The target was a CggR N-terminal DNA binding domain-containing protein from Euryarchaeota, possibly one domain of a longer chain: MIKGKNYKWKNSITKGIYREIEIIDRHIKVLKEIIVSEPIGIKRLSKNLGLSFYMTRYSLSVLEKKGLIKPSPSGAITTEKTKVFMQEVGEDLDKVIEEIQSIRRDLP

The starting binder was an 84-residue minibinder: NLLDDMSPEERKEAVALVIKDLIVALRSGKAPEIWVDELSWSEYKEVIKSLIKEVENSESAKAKVEELGMTPDEFIEALRKKMQ

In silico complex, binder last:
Amino acid sequence: MIKGKNYKWKNSITKGIYREIEIIDRHIKVLKEIIVSEPIGIKRLSKNLGLSFYMTRYSLSVLEKKGLIKPSPSGAITTEKTKVFMQEVGEDLDKVIEEIQSIRRDLP
Amino acid sequence: NLLDDMSPEERKEAVALVIKDLIVALRSGKAPEIWVDELSWSEYKEVIKSLIKEVENSESAKAKVEELGMTPDEFIEALRKKMQ
Repeated sequence: MIKGKNYKWKNSITKGIYREIEIIDRHIKVLKEIIVSEPIGIKRLSKNLGLSFYMTRYSLSVLEKKGLIKPSPSGAITTEKTKVFMQEVGEDLDKVIEEIQSIRRDLP
Repeated sequence: NLLDDMSPEERKEAVALVIKDLIVALRSGKAPEIWVDELSWSEYKEVIKSLIKEVENSESAKAKVEELGMTPDEFIEALRKKMQ
């Protein structure tokens, strides 16, 4: 379930950051669902995640272009690169969290 | 629920991908592997309806259909026929 849509953003700088977080969140949620349920097709992915067919199709293309998934006769499956990616993205997100907290501390 | 979050660029790319999927399916008689179901055109009726509207109203969607070797009118008619 994706959250944060009802929040009224005060300016475009912070709204822009949130939008990038939404995009990353969507791609990671799709990849995680494939990890758990592989092989899995677009219809079940869309249903399980509450994402539109078009959003799911787009995320699948991004993940495939990154080499994280591939098609098979029974649906999308992950590749050997997926495990390393999940570790690396987690480490990168930890750094992003630290930087955001630093920025917040400098504000009233 | 989250349809409003897709940027115009993301939506355009997703539409192009679905156009390609459906042209391949129309020519081969087989659903793309990533769909995994036997192609039941009626199960995807709302997706196909929205795609037809996009092809009717978007020059980039029309261009994608033409790039793949069909006219927009041929593509739309083929999809409508399959949904019936």

The site centred on a target helix carrying F53, Y54, M55, R57 and Y58, which offered both nonpolar surface and a positive charge. The binder's first two helices lay against it, while the loop between them reached toward the target's G41 to K43 and S72 to S74. All structures and binding outcomes here were computed, not measured.

The first design swapped A to V at position 14, in the binder's first helix. The short version: likely no change in binding. Alanine had touched only the target's Y54, and valine also reached R57 and Y58. However, the binder's L17 and V18 lost their packing on R57, so the extra bulk may simply have redistributed contact. The starting binder remained the current lead.

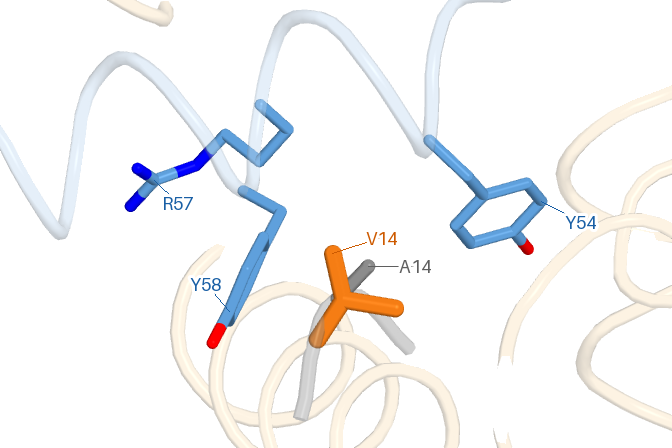
A to V at position 14 beside the target's Y54, R57 and Y58, with the old side chain gray, the new one orange and target residues blue. In every panel, a dashed line is a polar contact in that particular model; some don't hold up in repeat predictions, and the text doesn't count them.

Two swaps came together in the binder's opening loop, L to I at position 3 and S to G at position 7. What they produced was unaltered predicted binding. Neither original residue had a lasting contact with the target. Isoleucine only grazed the target's S52 and glycine made no steady contact, so there seemed little to gain or lose. Neither was kept.

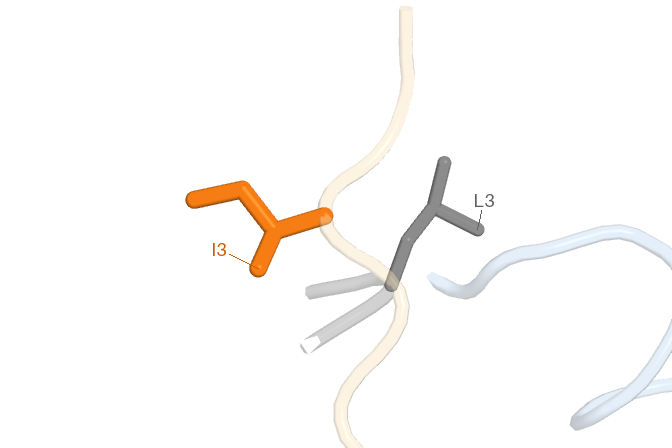
L to I at position 3, with the old binder laid onto the new pose and no target residue close enough to draw.

The next design paired D to Y at position 21, in the first helix, with D to Y at position 37, in the loop between the helices. Introduced together, they gave a severely compromised predicted affinity. The binder's D21 had formed a salt bridge with the target's R57, while D37 had no regular partner. The variant could not be placed reliably on the target. Losing the charge pair was a plausible cause, but either bulky ring could have contributed.

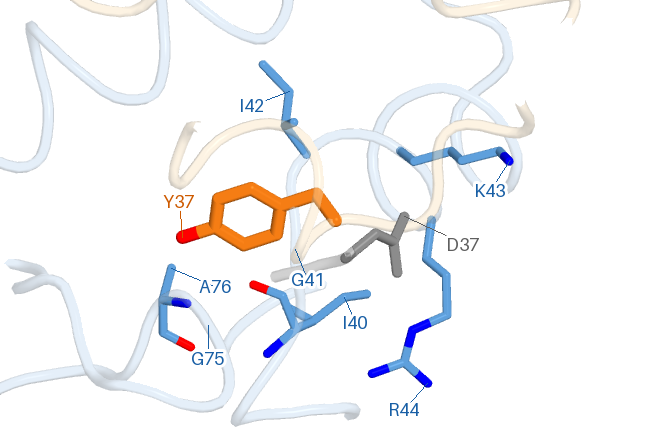
D to Y at position 37, laid onto the earlier pose near the target's G41, I42, K43 and R44.

Our model suggested that A to K at position 14 hindered recognition of the target. Lysine extended alanine's contact with the target's Y54 to M55 and Y58, but the binder's E10 lost its salt bridge with R26 and its packing on Y58. A long, positive side chain may have been disruptive on a face already carrying arginines. The current lead stood.

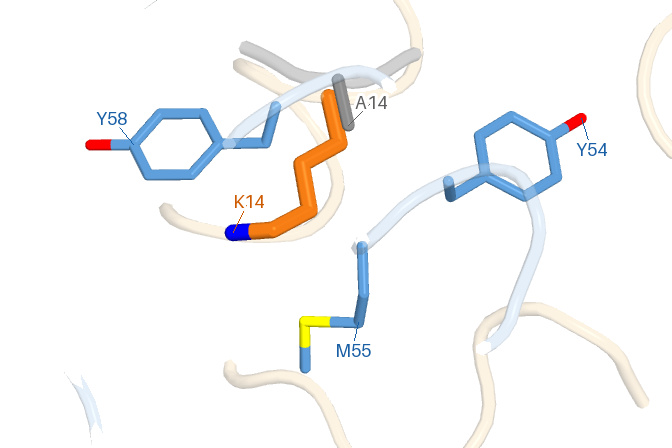
A to K at position 14, with the target's Y54, M55 and Y58.

Another design combined S to D at position 7 with E to Y at position 10, in the first helix. The short version: likely no change. Tyrosine preserved glutamate's packing on the target's I23 and Y58 but gave up the salt bridge with R26. Meanwhile, the previously idle position 7 formed one with the target's R19. One charge pair may have compensated for the other, and the swaps were not adopted.

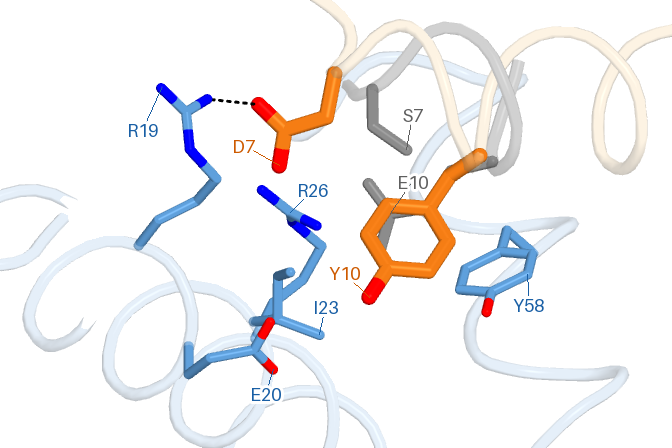
S to D at position 7 and E to Y at position 10, with the target's R19, I23, R26 and Y58.

What L to Y at position 51 produced was much weaker predicted binding. This residue, in the binder's second helix, had made a backbone hydrogen bond to the target's Y54. Tyrosine packed on Y54 but lost that bond, and the binder's V47 lost its own backbone bond to the same residue. The ring probably crowded Y54 out of a favorable position, and leucine stayed.

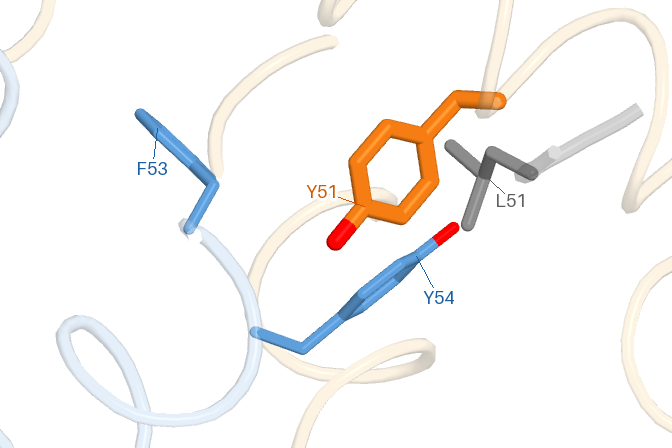
L to Y at position 51, with the target's F53 and Y54.

Introduced into the opening loop, L to F at position 2 gave a compromised predicted affinity. Leucine had only brushed the target's M55, whereas phenylalanine packed on S52 and Y54 and made a backbone hydrogen bond to S52. Farther away, the binder's middle loop gained contacts with the target's G41 and K43 but lost its packing on S72 and P73 and a backbone bond with I42. Those losses may have outweighed the gains, so the swap was dropped.

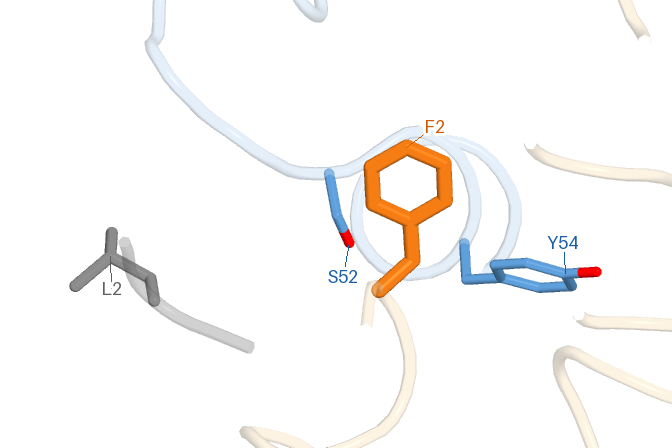
L to F at position 2 near the target's S52 and Y54, with the old binder laid onto the new pose.

Our model suggested that E to D at position 10, together with A to Q at position 14, greatly hindered recognition. The original residues had engaged the target's I23, R26, Y54 and Y58, but the variant had no dependable pose. Aspartate may have been too short to reach R26, or glutamine too long for alanine's place. The two effects could not be separated, and neither swap went forward.

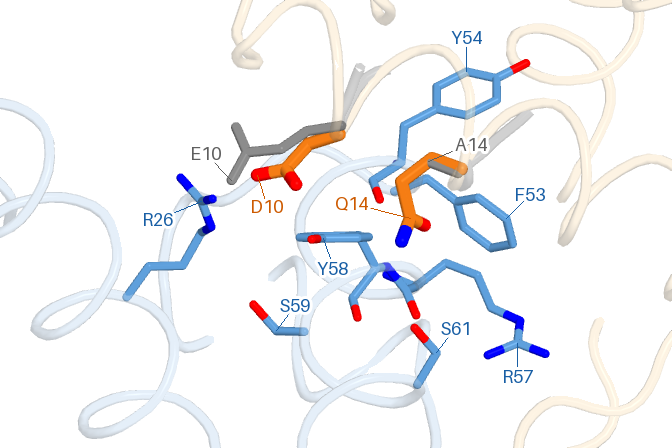
E to D at position 10 and A to Q at position 14, laid onto the earlier pose near the target's R26, Y54, R57 and Y58.

The following design swapped L to Q at position 2. The short version: likely better binding. In place of leucine's faint touch on the target's M55, glutamine packed on S52 and Y54 and made a backbone hydrogen bond to S52. Phenylalanine had done the same, so those contacts alone did not explain the gain. The flexible, polar glutamine may have fitted more easily, since it came without the losses in the middle loop. This design became the current lead.

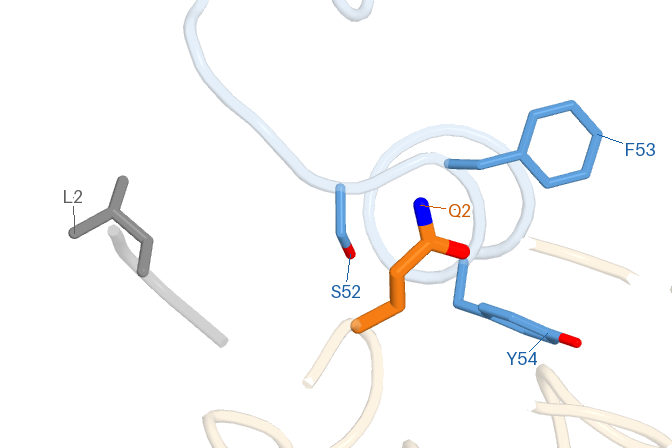
L to Q at position 2 near the target's S52, F53 and Y54, with the old binder laid onto the new pose.

What D to N at position 21 and V to D at position 36 produced was weaker predicted binding. Asparagine, similar in size but uncharged, traded the salt bridge with the target's R57 for a marginal contact. In the middle loop, valine had packed on the target's P73, S74 and G75, while aspartate only skimmed G41, I42 and K43. Either loss could have mattered, and both swaps were discarded.

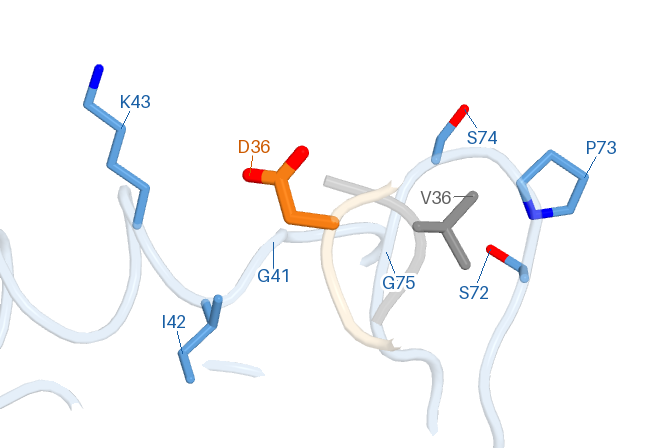
V to D at position 36, with the target's G41 to K43 and S72 to G75.

Introduced into the first helix, L to F at position 17 compromised the predicted affinity. Phenylalanine retained leucine's packing on the target's R57 and S61 and added K65, so the contacts offered no clear explanation. A rigid ring may have fitted less comfortably than leucine, which was retained.

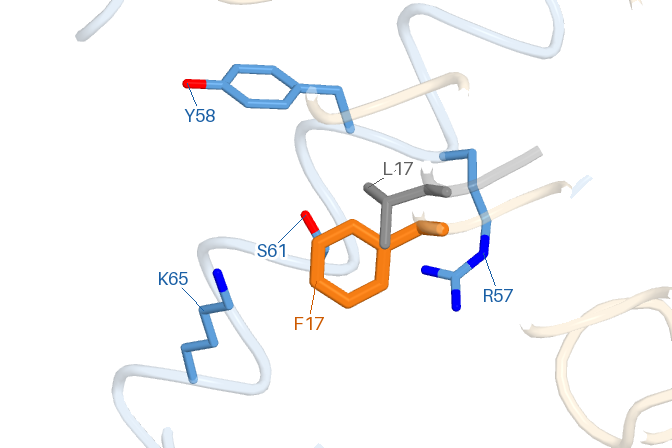
L to F at position 17, with the target's R57, Y58, S61 and K65.

Our model suggested that V to I at position 36, combined with L to F at position 51, strongly hindered recognition. Isoleucine lost valine's hold on the target's P73 to G75. Phenylalanine still packed on the target's Y54, but the backbone hydrogen bonds from binder positions 47 and 51 disappeared, as they had with tyrosine. This design alone could not assign the blame, and the current lead was unchanged.

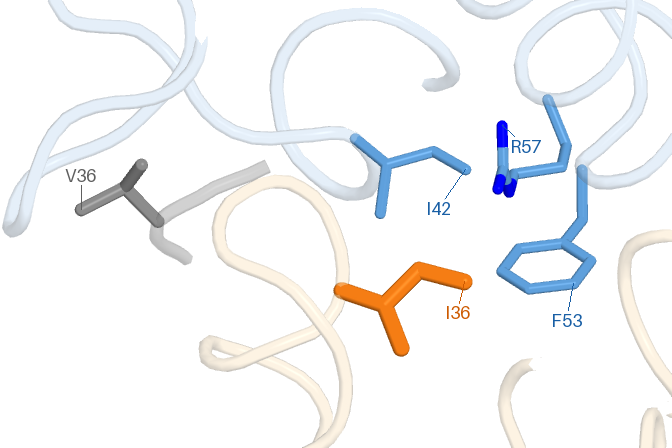
V to I at position 36 near the target's I42, F53 and R57, with the old binder laid onto the new pose.

Another design swapped E to D at position 43, in the second helix. The short version: likely no change. The shorter acid still formed a salt bridge with the target's K43 and also packed against it. A flexible lysine could presumably accommodate either length. Glutamate stayed.

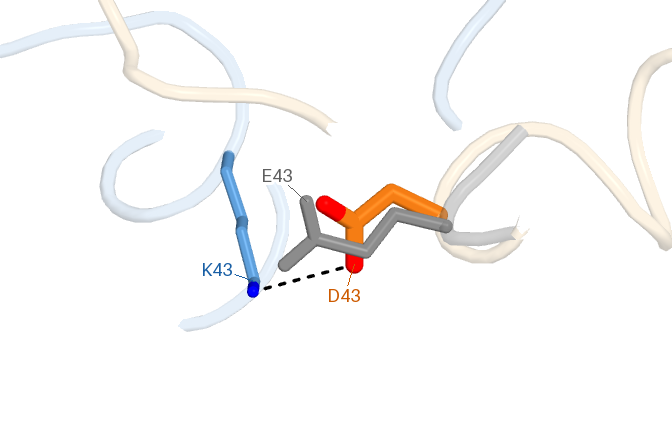
E to D at position 43, with the target's K43.

What D to T at position 37 produced was unaltered predicted binding. In the current lead, aspartate packed on the target's G41 and hydrogen-bonded to the backbone of I42 and K43. Threonine made only glancing contact with G41, S74 and G75, which suggested that those bonds contributed little. The swap was not kept.

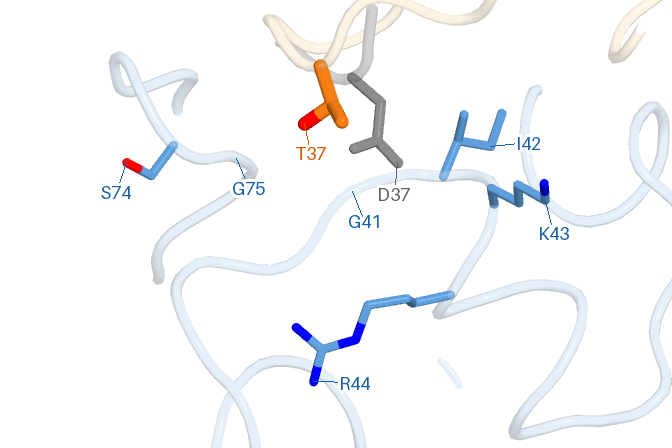
D to T at position 37, with the target's G41, I42, K43, S74 and G75.

Introduced together, M to L at position 6 and I to W at position 34 improved the predicted affinity. In the opening loop, leucine packed on the target's Y54 and M55 just as methionine had. In the middle loop, isoleucine had packed only on F53 in the current lead. Tryptophan spread across the target's R57, L60, E64, I69, K70, P71 and A76, and made a backbone-to-backbone hydrogen bond with I42. Covering this partly nonpolar patch was the likelier source of the gain, although neither swap was tested alone. Both were carried into the new current lead.

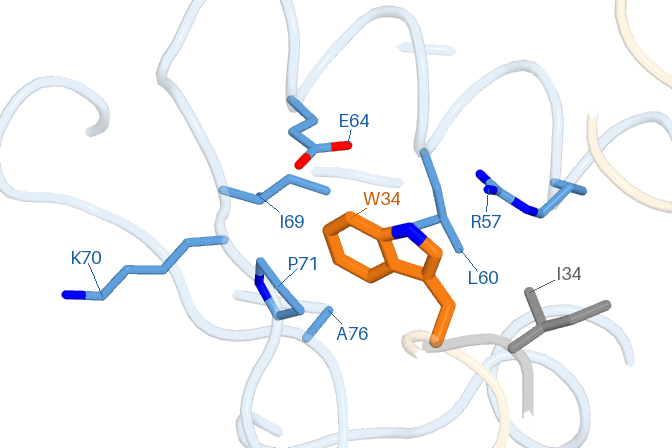
I to W at position 34, with the target's R57, L60, E64, I69, K70, P71 and A76.

Our model suggested that L to F at position 51, now on its own, greatly hindered recognition. The ring touched the target's Y54, but both backbone hydrogen bonds to that residue vanished again, along with the packing from the binder's V47. Phenylalanine alone was therefore enough to do the damage, which pointed to ring bulk rather than tyrosine's hydroxyl as the problem here. Leucine remained.

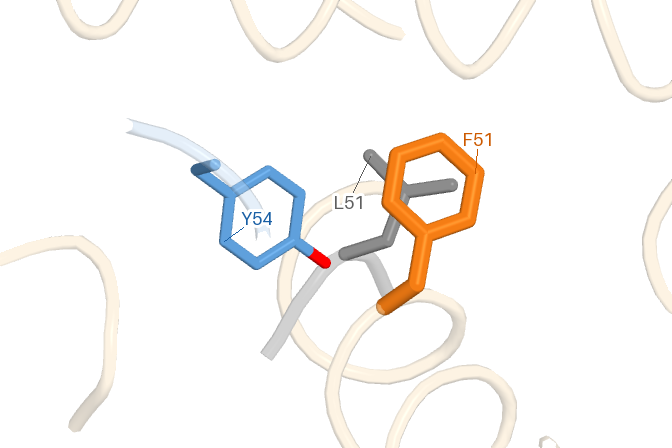
L to F at position 51, with the target's Y54.

The next design paired D to W at position 21 with V to A at position 47, in the second helix. The short version: likely much worse binding. Tryptophan packed on the target's F53 and R57 but could not form aspartate's salt bridge. Alanine kept valine's contact with F53 and its backbone bond to Y54, yet no longer packed on Y54. Either could have been costly, and neither was adopted.

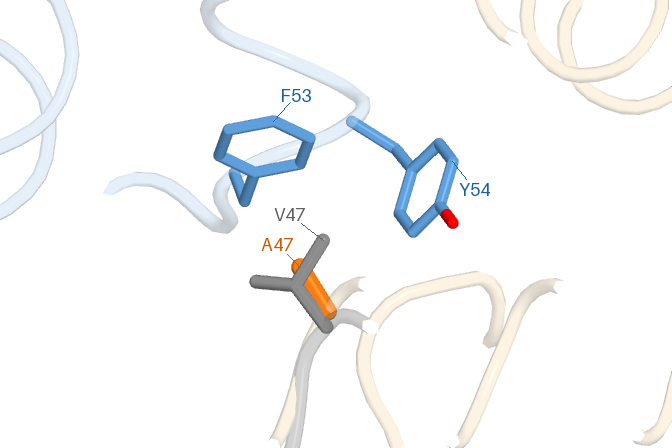
V to A at position 47, with the target's F53 and Y54.

The best design overall carried L to Q at position 2, M to L at position 6 and I to W at position 34. It had a confidently modelled interface and was predicted to bind far better than the starting binder: NQLDDLSPEERKEAVALVIKDLIVALRSGKAPEWWVDELSWSEYKEVIKSLIKEVENSESAKAKVEELGMTPDEFIEALRKKMQ

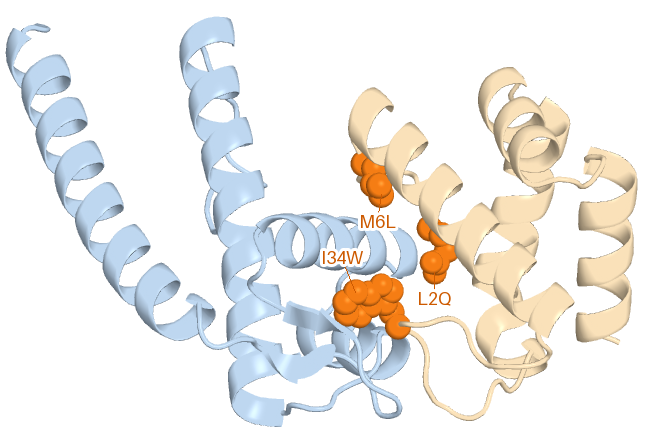
The whole final complex, with the target pale blue, the binder pale orange and side chains that differ from the start as orange spheres.

For this target, the predictions favored a close fit around its F53 and Y54, supplied by binder residues including L6, V18, W35, Y44, V47 and L51. They favored leucine at position 51, where aromatic rings repeatedly cost the backbone hydrogen bonds to Y54. They also preferred leucine to phenylalanine at 17, alanine or valine to lysine at 14, and glutamine to leucine or phenylalanine at 2. A large ring appeared welcome at position 34, where tryptophan covered the patch around the target's L60, I69 and P71.

The predictions also favored acids facing the target's basic residues. Every design that removed D21, the partner of the target's R57, fared worse, though each carried a second swap. Either acid served opposite the target's K43, while the binder's positions 3, 7 and 37 seemed fairly tolerant. The changes to avoid were those that added contact at the expense of an existing salt bridge or the hydrogen bonds to the target's Y54.